Our target was the YdaF protein from Weissella, with this sequence: MGELKTRLANLTQFESERLVMRHAVETDAADMYELFHDPEVTRWIHVPVPESVAETLEYSIRRYHLADPLGKYVLIEKASGKMIGSIDIRLTEKNASAETGYVLNHDYWGAGYMTEALKAVIRVGFEQLGLHRIESYHAPANAASGRVMQRAGMTYEGRLRDYERLPNGTFVDSNVYSILKTEYDH

The starting design was a minibinder of 67 residues: GLSPEEKERLRAEIREFGRNSFKQIRRKQELLDSLPPEERSPQAEEVLEQMRAQVRRVVRKLLAAVD

Computed backbone of the complex, before any changes:
Amino acid sequence: MGELKTRLANLTQFESERLVMRHAVETDAADMYELFHDPEVTRWIHVPVPESVAETLEYSIRRYHLADPLGKYVLIEKASGKMIGSIDIRLTEKNASAETGYVLNHDYWGAGYMTEALKAVIRVGFEQLGLHRIESYHAPANAASGRVMQRAGMTYEGRLRDYERLPNGTFVDSNVYSILKTEYDH
Amino acid sequence: GLSPEEKERLRAEIREFGRNSFKQIRRKQELLDSLPPEERSPQAEEVLEQMRAQVRRVVRKLLAAVD
């Protein structure tokens, strides 16, 4: 295992003011089901949604999160213990870079939680993991996601044509934002 | 700023939020207890205790801030 991947594996938990970011456990199943059973949340996510808490436990938690926890975190609201979202770190080790993606429970939008979580990922990514670059992508029509990236201090780099192939076979553009270690330091 | 009545209403809201939070954590404990022990992730009990401690800390901090 490369040195960067080892550091990520050791990063089992980190925090922000209002959130704990940790690996999922079985007891997150009901909150995770709630998160993904909202059309506003899944509007920009093109994956099958489990139809029950039991299916969420089996497929989303056991077969996805527990089977390969590397870089996969749930967002836990400190005040309530509720799992309200997720965020990930996907390495490109040869470039000392990572991609991050995220989702937040619709009831928690508009209170700065996603920006807070993204800033925490940027912080640990540069300070704990030693990354050089962190990037994230959003559908151009999902302007709210772009604003989160801007508020977290990321720079817009461009619109990538036909960057994502959807399950229905169509191709769509993605906007890309990034932040460099040198920008983070100053 | 807040009147004595406004402060007491706010304390009641904070306590109700805390009770609801512990109720939800109890439901999570019930789910964990319903699983065969060999199917439980090693850290699941510690996670639940961490959640309880955080809720207690936040509630205490919020109540103190009302004063």
């Amino acid at each position: 295992m490369g040195e960067l991947k080892t550091r990520l594996a050791n990063l089992t938990q980190f925090e922000s003011e209002r959130l704990v970011m940790r690996h999922a456990v079985e007891t997150d199943a009901a909150d995770m089901y709630e998160l993904f059973h909202d059309p506003e949340v899944t509007r920009w996510i093109h994956v099958p949604v489990p139809e029950s808490v039991a299916e969420t436990l089996e497929y989303s938690i056991r077969r996805y999160h527990l089977a390969d926890p590397l870089g996969k975190y749930v967002l836990i609201e400190k005040a309530s213990g509720k799992m309200i979202g997720s965020i990930d770190i996907r390495l490109t080790e040869k470039n000392a870079s990572a991609e991050t993606g995220y989702v937040l429970n619709h009831d928690y939008w508009g209170a700065g939680y996603m920006t807070e979580a993204l800033k925490a990922v940027i912080r640990v990514g540069f300070e704990q993991l030693g990354l050089h670059r962190i990037e994230s992508y959003h559908a151009p029509a999902n302007a709210a996601s772009g604003r989160v990236m801007q508020r977290a201090g990321m720079t817009y780099e461009g619109r990538l044509r036909d960057y994502e192939r959807l399950p229905n076979g169509t191709f769509v553009d993605s906007n890309v934002y990034s932040i460099l270690k040198t920008e983070y330091d100053h | 700023g807040l009147s004595p009545e406004e402060k007491e209403r706010l304390r009641a809201e904070i306590r109700e939020f805390g009770r609801n939070s512990f109720k939800q954590i109890r439901r999570k404990q019930e789910l964990l207890d319903s699983l065969p022990p060999e199917e439980r992730s090693p850290q699941a009990e510690e996670v639940l205790e961490q959640m309880r401690a955080q809720v207690r800390r936040v509630v205490r901090k919020l109540l103190a801030a009302v004063d």

In the starting model, two binder helices and their connecting loop lay across a site of mixed character. At one end, the target's loop from K78 to G81 offered mostly small side chains and backbone. Toward the other, target V25 and T27 provided packing surface among the charged R22, E26, D31 and R62.

Every structure here was predicted, and every verdict on binding came from scoring those models, with nothing measured. Each mutant carried substitutions in the binder and was compared with the parent, meaning the best design up to that point.

We began with I25->M in the first helix, where isoleucine only grazed target S80. This mutant was a better predicted binder and became the parent. The methionine packed against target G81, probably because its longer, unbranched chain could reach the backbone that a glycine leaves accessible.

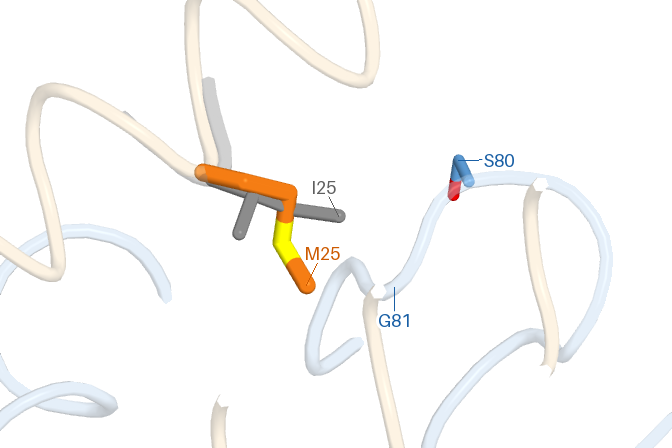
I25->M is shown beside target S80 and G81, with the old side chain gray, the new one orange and the target's residues blue. Each close-up shows one of several predicted models, with close polar atoms joined by dashes; the discussion ignores those that don't recur across predictions.

Next came L35->D, in the connecting loop, where leucine rested against target E26. By the score, the mutant was far inferior. It could not be placed reliably on the target, so there were no new contacts to read. Plausibly, aspartate gave up the packing and brought a negative charge beside the target's glutamate.

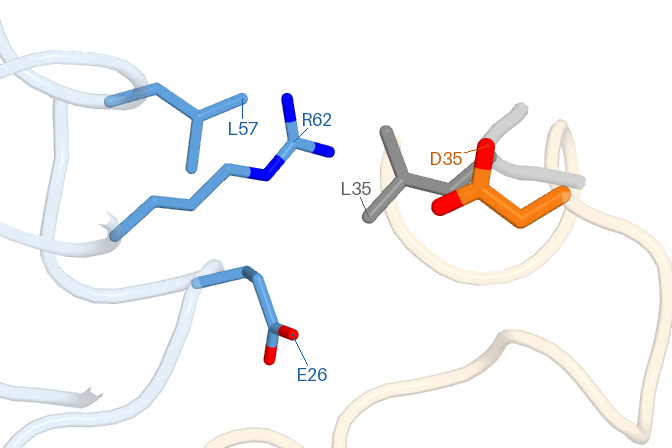
L35->D is overlaid on the parent's pose near target E26, L57 and R62.

K28->Q was then paired with S41->K. In the first helix, K28 formed a salt bridge with target D31, packed against target T27 and hydrogen-bonded to its backbone. In the loop, S41 made hydrogen bonds to target E26. The result was a much poorer predicted binder, with no dependable docking. Glutamine cannot form a salt bridge and lysine hardly mimics a compact serine, so either could have been responsible.

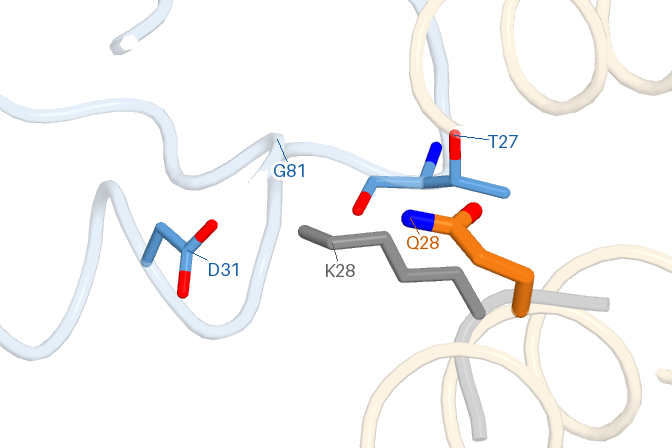
K28->Q appears on the parent's pose with target T27, D31 and G81.

Another mutant combined L31->A and E39->A. The leucine, in the first helix, brushed target E26 and T27, while the loop glutamate formed a salt bridge with target R62. This pair proved far inferior by the score, and its position was uncertain. Losing the charge pair seemed a likely cause, though the leucine may also have supported the binder's own fold.

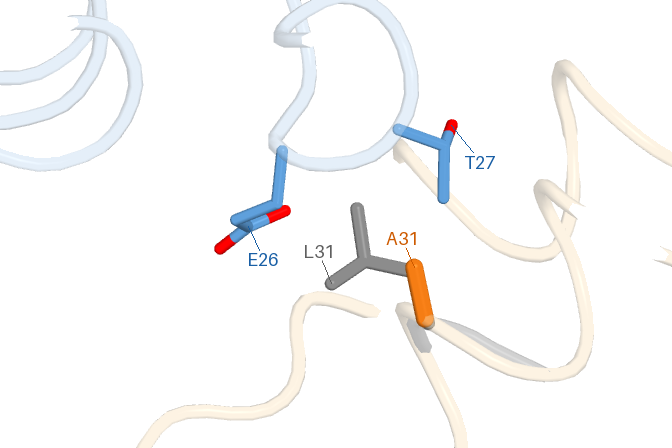
L31->A is superimposed on the parent's pose beside target E26 and T27.

In the second helix, Q43->N and V47->D changed two residues that lay against target V25, with the valine also meeting target R22. The mutant was a far poorer predicted binder, and no convincing complex emerged. You might have expected aspartate to pair with the arginine, but nonpolar cover for target V25 may have mattered more, and the shorter asparagine could have contributed.

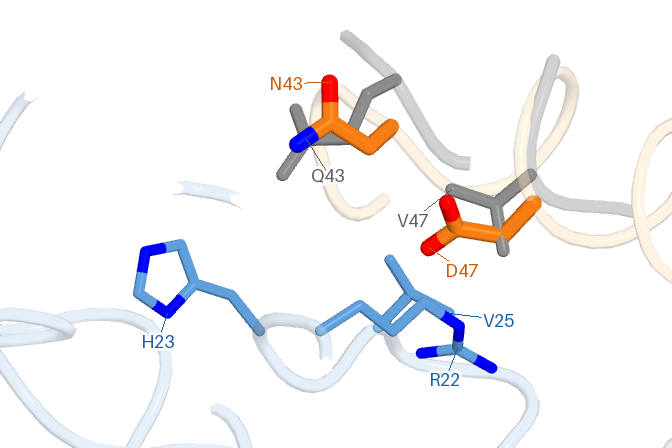
V47->D and Q43->N are overlaid on the parent's pose by target R22, H23 and V25.

F17->D and A44->Y altered both helices at once. The phenylalanine covered target A79 and S80, and the alanine sat against target V25. The score rated this mutant far inferior, and its docking was unresolved. Aspartate may have stripped away a broad packing surface, or tyrosine may have crowded a close approach.

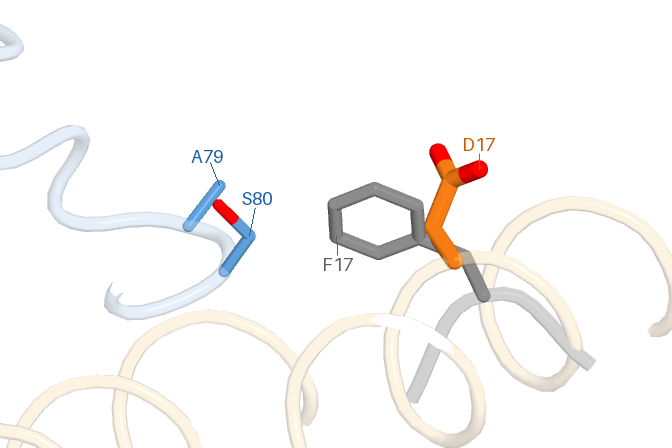
F17->D is drawn on the parent's pose with target A79 and S80.

Then came M51->Q with V55->K, at second-helix positions that touched target G81 and S80, respectively. Together they made a much poorer predicted binder, lacking any trustworthy placement. Both put polar groups where nonpolar side chains had met the target's loop, and burying those groups would presumably have been costly.

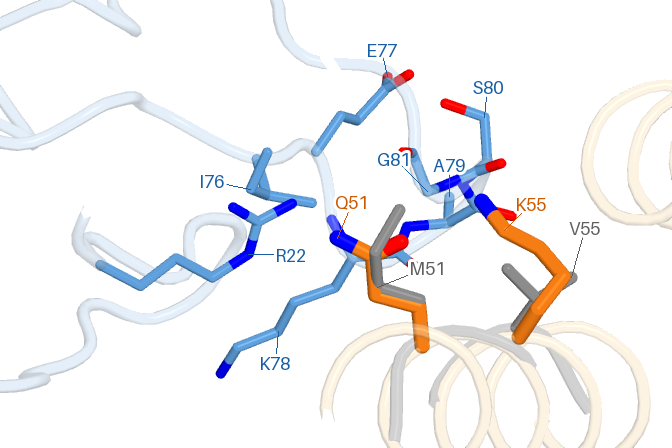
V55->K and M51->Q appear on the parent's pose near target R22 and I76 through G81.

S21->T was tried alongside K28->Q. The serine, in the first helix, nestled against target S80, while the lysine engaged target T27 and D31. This mutant was greatly inferior by the score, with no well-defined pose. Both mutants containing K28->Q had now fared badly, which cast suspicion on the lost salt bridge, although neither tested that substitution alone.

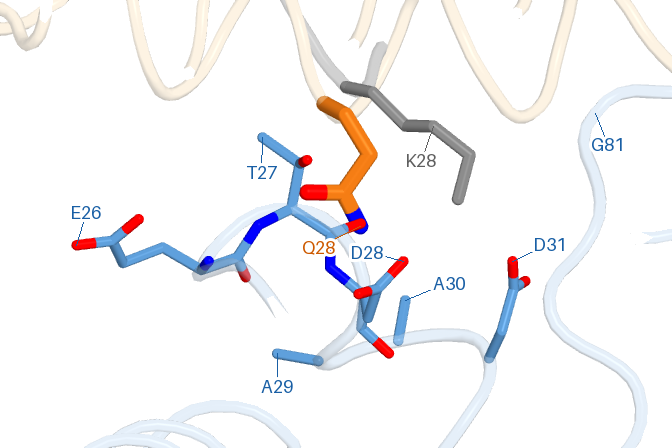
K28->Q is overlaid on the parent's pose among target E26 through D31 and G81.

The next pair was L35->Q and Q50->D. The loop leucine leaned on target E26. The second-helix glutamine, hydrogen-bonded to target Q13 in the starting design, only skimmed it in the parent. A far poorer predicted binder resulted, and its contacts could not be trusted. With both aspartate and neutral glutamine tried at binder position 35, lost nonpolar packing was a plausible common cause, though Q50->D clouded the comparison.

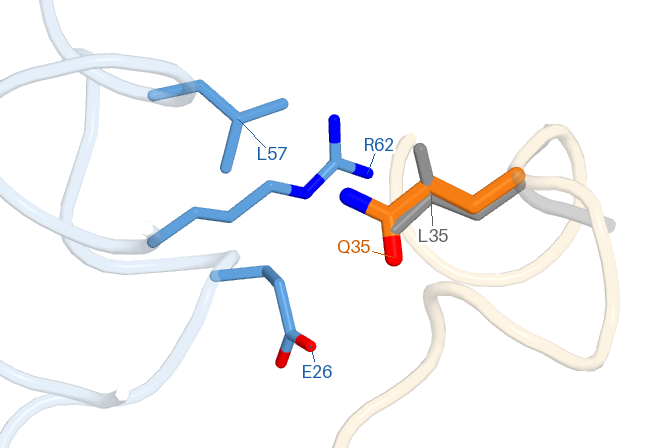
L35->Q is set on the parent's pose beside target E26, L57 and R62.

What about F17->I with K28->R? The phenylalanine lay over target A79 and S80, and the lysine reached target T27 and D31. By the score, this mutant was far inferior, and the prediction left its placement in doubt. One position had stayed hydrophobic and the other positive, so shape apparently mattered at one or both.

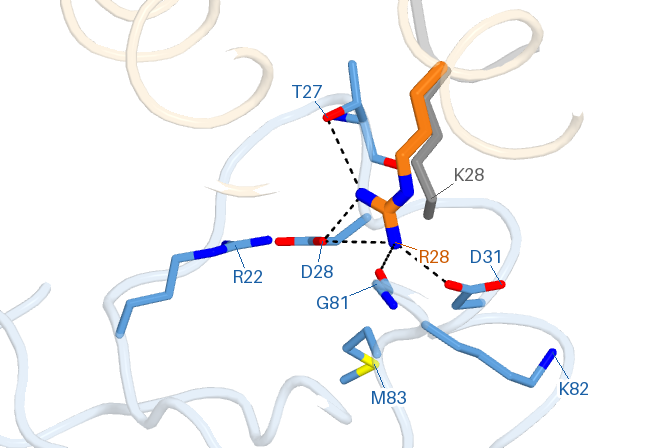
K28->R is shown with nearby target residues, including T27, D28 and D31.

S21->Y and L31->Y put two tyrosines on the first helix, where serine had packed against target S80 and leucine had lightly touched target E26 and T27. The mutant was a much poorer predicted binder and found no clear seat on the target. Crowding was a reasonable guess, particularly where a large ring replaced the small serine.

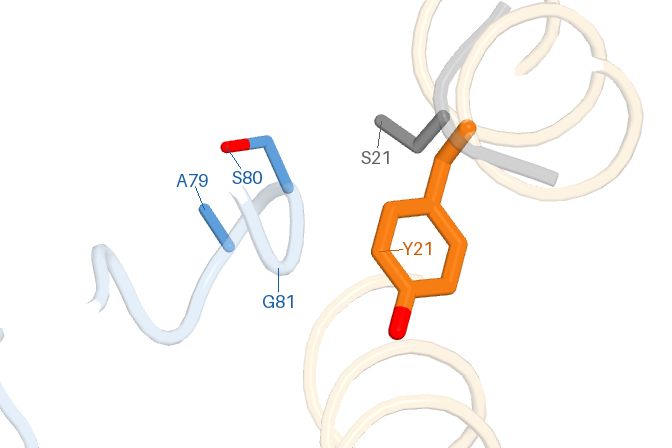
S21->Y is superimposed on the parent's pose at target A79, S80 and G81.

L48->M and V58->E both fell in the second helix, where leucine contacted target T27 and valine contacted target K78 and A79. This mutant was superior by the score and became the parent, with I25->M carried along. Each new residue kept its predecessor's packing partners. Elsewhere in this model, binder L32 met target T27, and binder Q54 hydrogen-bonded to the backbone of target K78.

Flexible methionine may have fitted the threonine more comfortably, and glutamate may have suited the nearby positive lysine, although no salt bridge appeared between them. The contacts did not reveal which substitution helped.

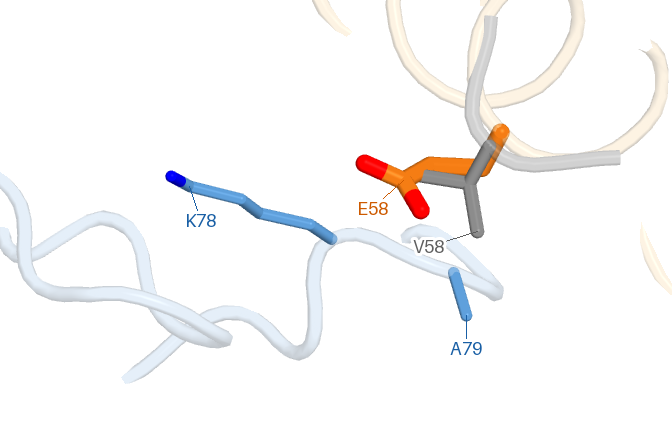
V58->E is shown next to target K78 and A79.

On that parent, E39->M and E58->M replaced two glutamates, the first paired with target R62 and the second lying against target K78 and A79. This was a far poorer predicted binder. It adopted a different pose, with M39 against target A54 and L57, and M58 against target A79 alone. The negative charges may have helped to orient the binder, and the new nonpolar contacts evidently did not compensate.

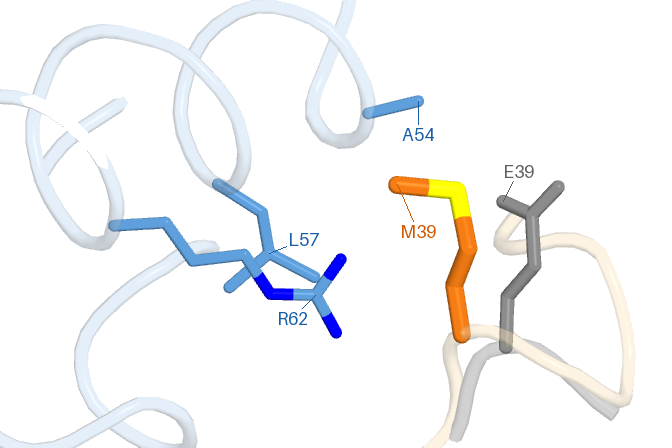
E39->M appears with target A54, L57 and R62, the parent being laid onto the mutant's pose.

S3->T came with K28->L. The serine, in a loop near the binder's amino terminus, had no consistent target partner, whereas the lysine still packed against target T27 and paired with target D31. The mutant came out far inferior by the score, without a reliable pose. The lysine substitution was the likelier culprit, since leucine could offer packing but no charge.

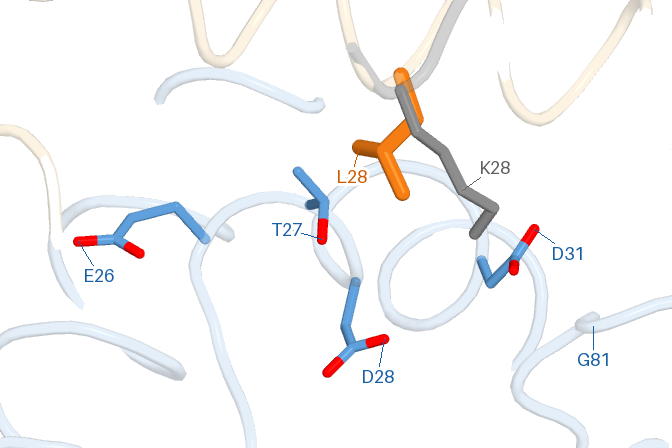
K28->L is overlaid on the parent's pose near target residues including T27 and D31.

L31->F was tested alone, at a leucine that made only glancing contact with target E26, T27 and A29. It produced a much poorer predicted binder whose docking was uncertain. The rigid ring may not have fitted. Mutants with alanine and tyrosine here had also suffered, albeit with second substitutions, suggesting that leucine's size and shape mattered more than its light contacts implied.

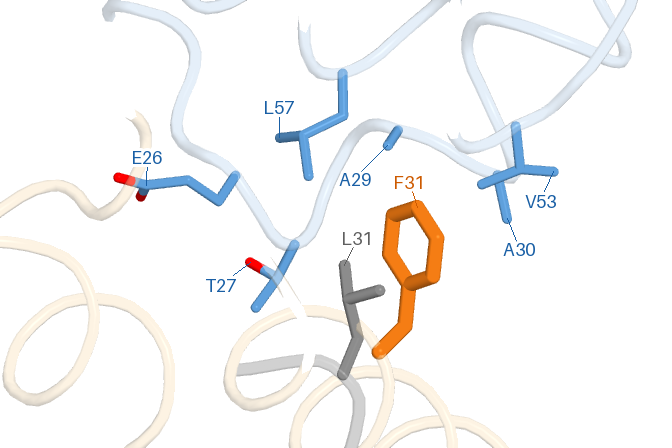
L31->F is drawn on the parent's pose with target residues including E26, T27 and A29.

M51->Y and Q54->W brought aromatic rings to the second helix. The methionine rested on target G81, and the glutamine packed against target K78 and hydrogen-bonded to its backbone. By the score, the pair was far inferior.

Y51 kept the packing on target G81 and hydrogen-bonded to the backbones of target K78 and G81, while W54 retained only the packing on target K78. Binder L31 and A44 gained contact with target T27 and V25, respectively, but binder F17, S21 and V55 all lost target S80. The larger rings probably disturbed the fit around that serine, outweighing the new hydrogen bonds.

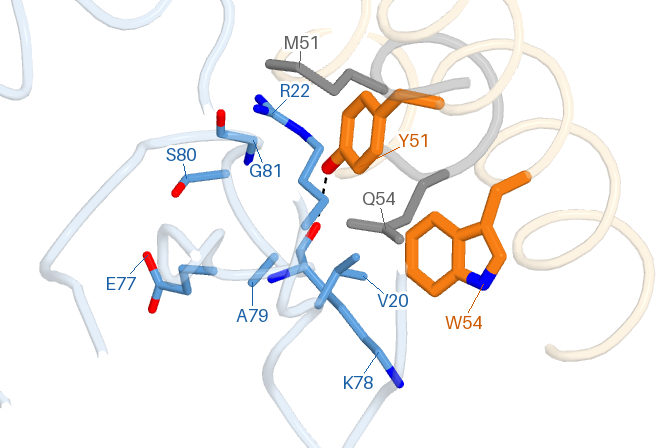
M51->Y and Q54->W are shown with target V20, R22 and E77 through G81.

V47->I added a single carbon to the valine that sat against target R22 and V25. The mutant was a far poorer predicted binder, and no credible placement was available to explain why. Together with the earlier mutant carrying aspartate here, it suggested a snug spot suited to a small nonpolar side chain.

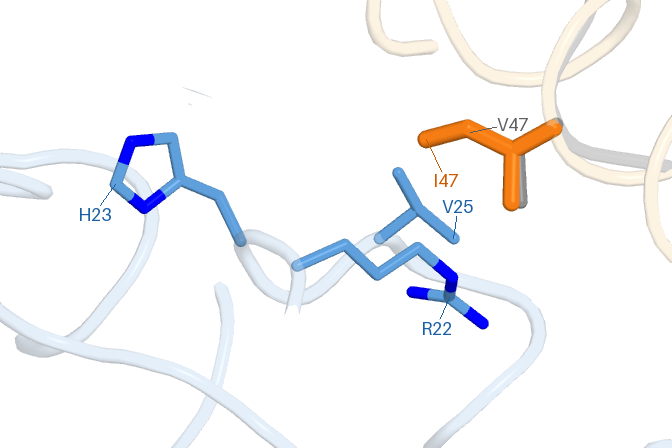
V47->I is set on the parent's pose beside target R22, H23 and V25.

The best design overall therefore carried I25->M, L48->M and V58->E. It was a far better predicted binder than the start, with a confidently modelled interface and this sequence: GLSPEEKERLRAEIREFGRNSFKQMRRKQELLDSLPPEERSPQAEEVMEQMRAQVRREVRKLLAAVD

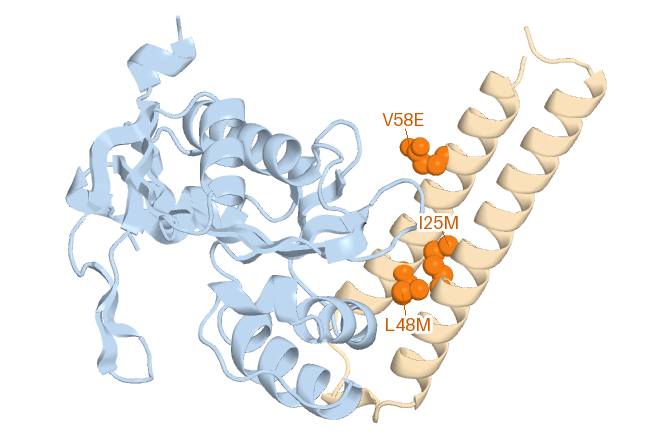
The whole final complex is shown with the target pale blue, the binder pale orange and the side chains from I25->M, L48->M and V58->E as orange spheres.

So what did this target want? Around its K78 to G81 loop, the predictions favored close, largely nonpolar packing from the binder's aromatic F17, small S21, flexible M51 and compact V55, with polar Q54 reaching the target's backbone. They preferred methionine to isoleucine at binder position 25, and favored M48 and E58 as a pair. Across the rest of the site, they favored binder V47 against target R22 and V25, binder L35 and the hydrogen-bonding S41 at target E26, and salt bridges from binder K28 to target D31 and from binder E39 to target R62.

Much of that was inferred from paired substitutions, so the clearest warnings were the single ones: aspartate at binder position 35, phenylalanine at 31 and isoleucine at 47. More broadly, the predictions argued against removing the salt bridges, making the central packing residues polar, or adding bulky rings where the binder already fitted closely around target S80.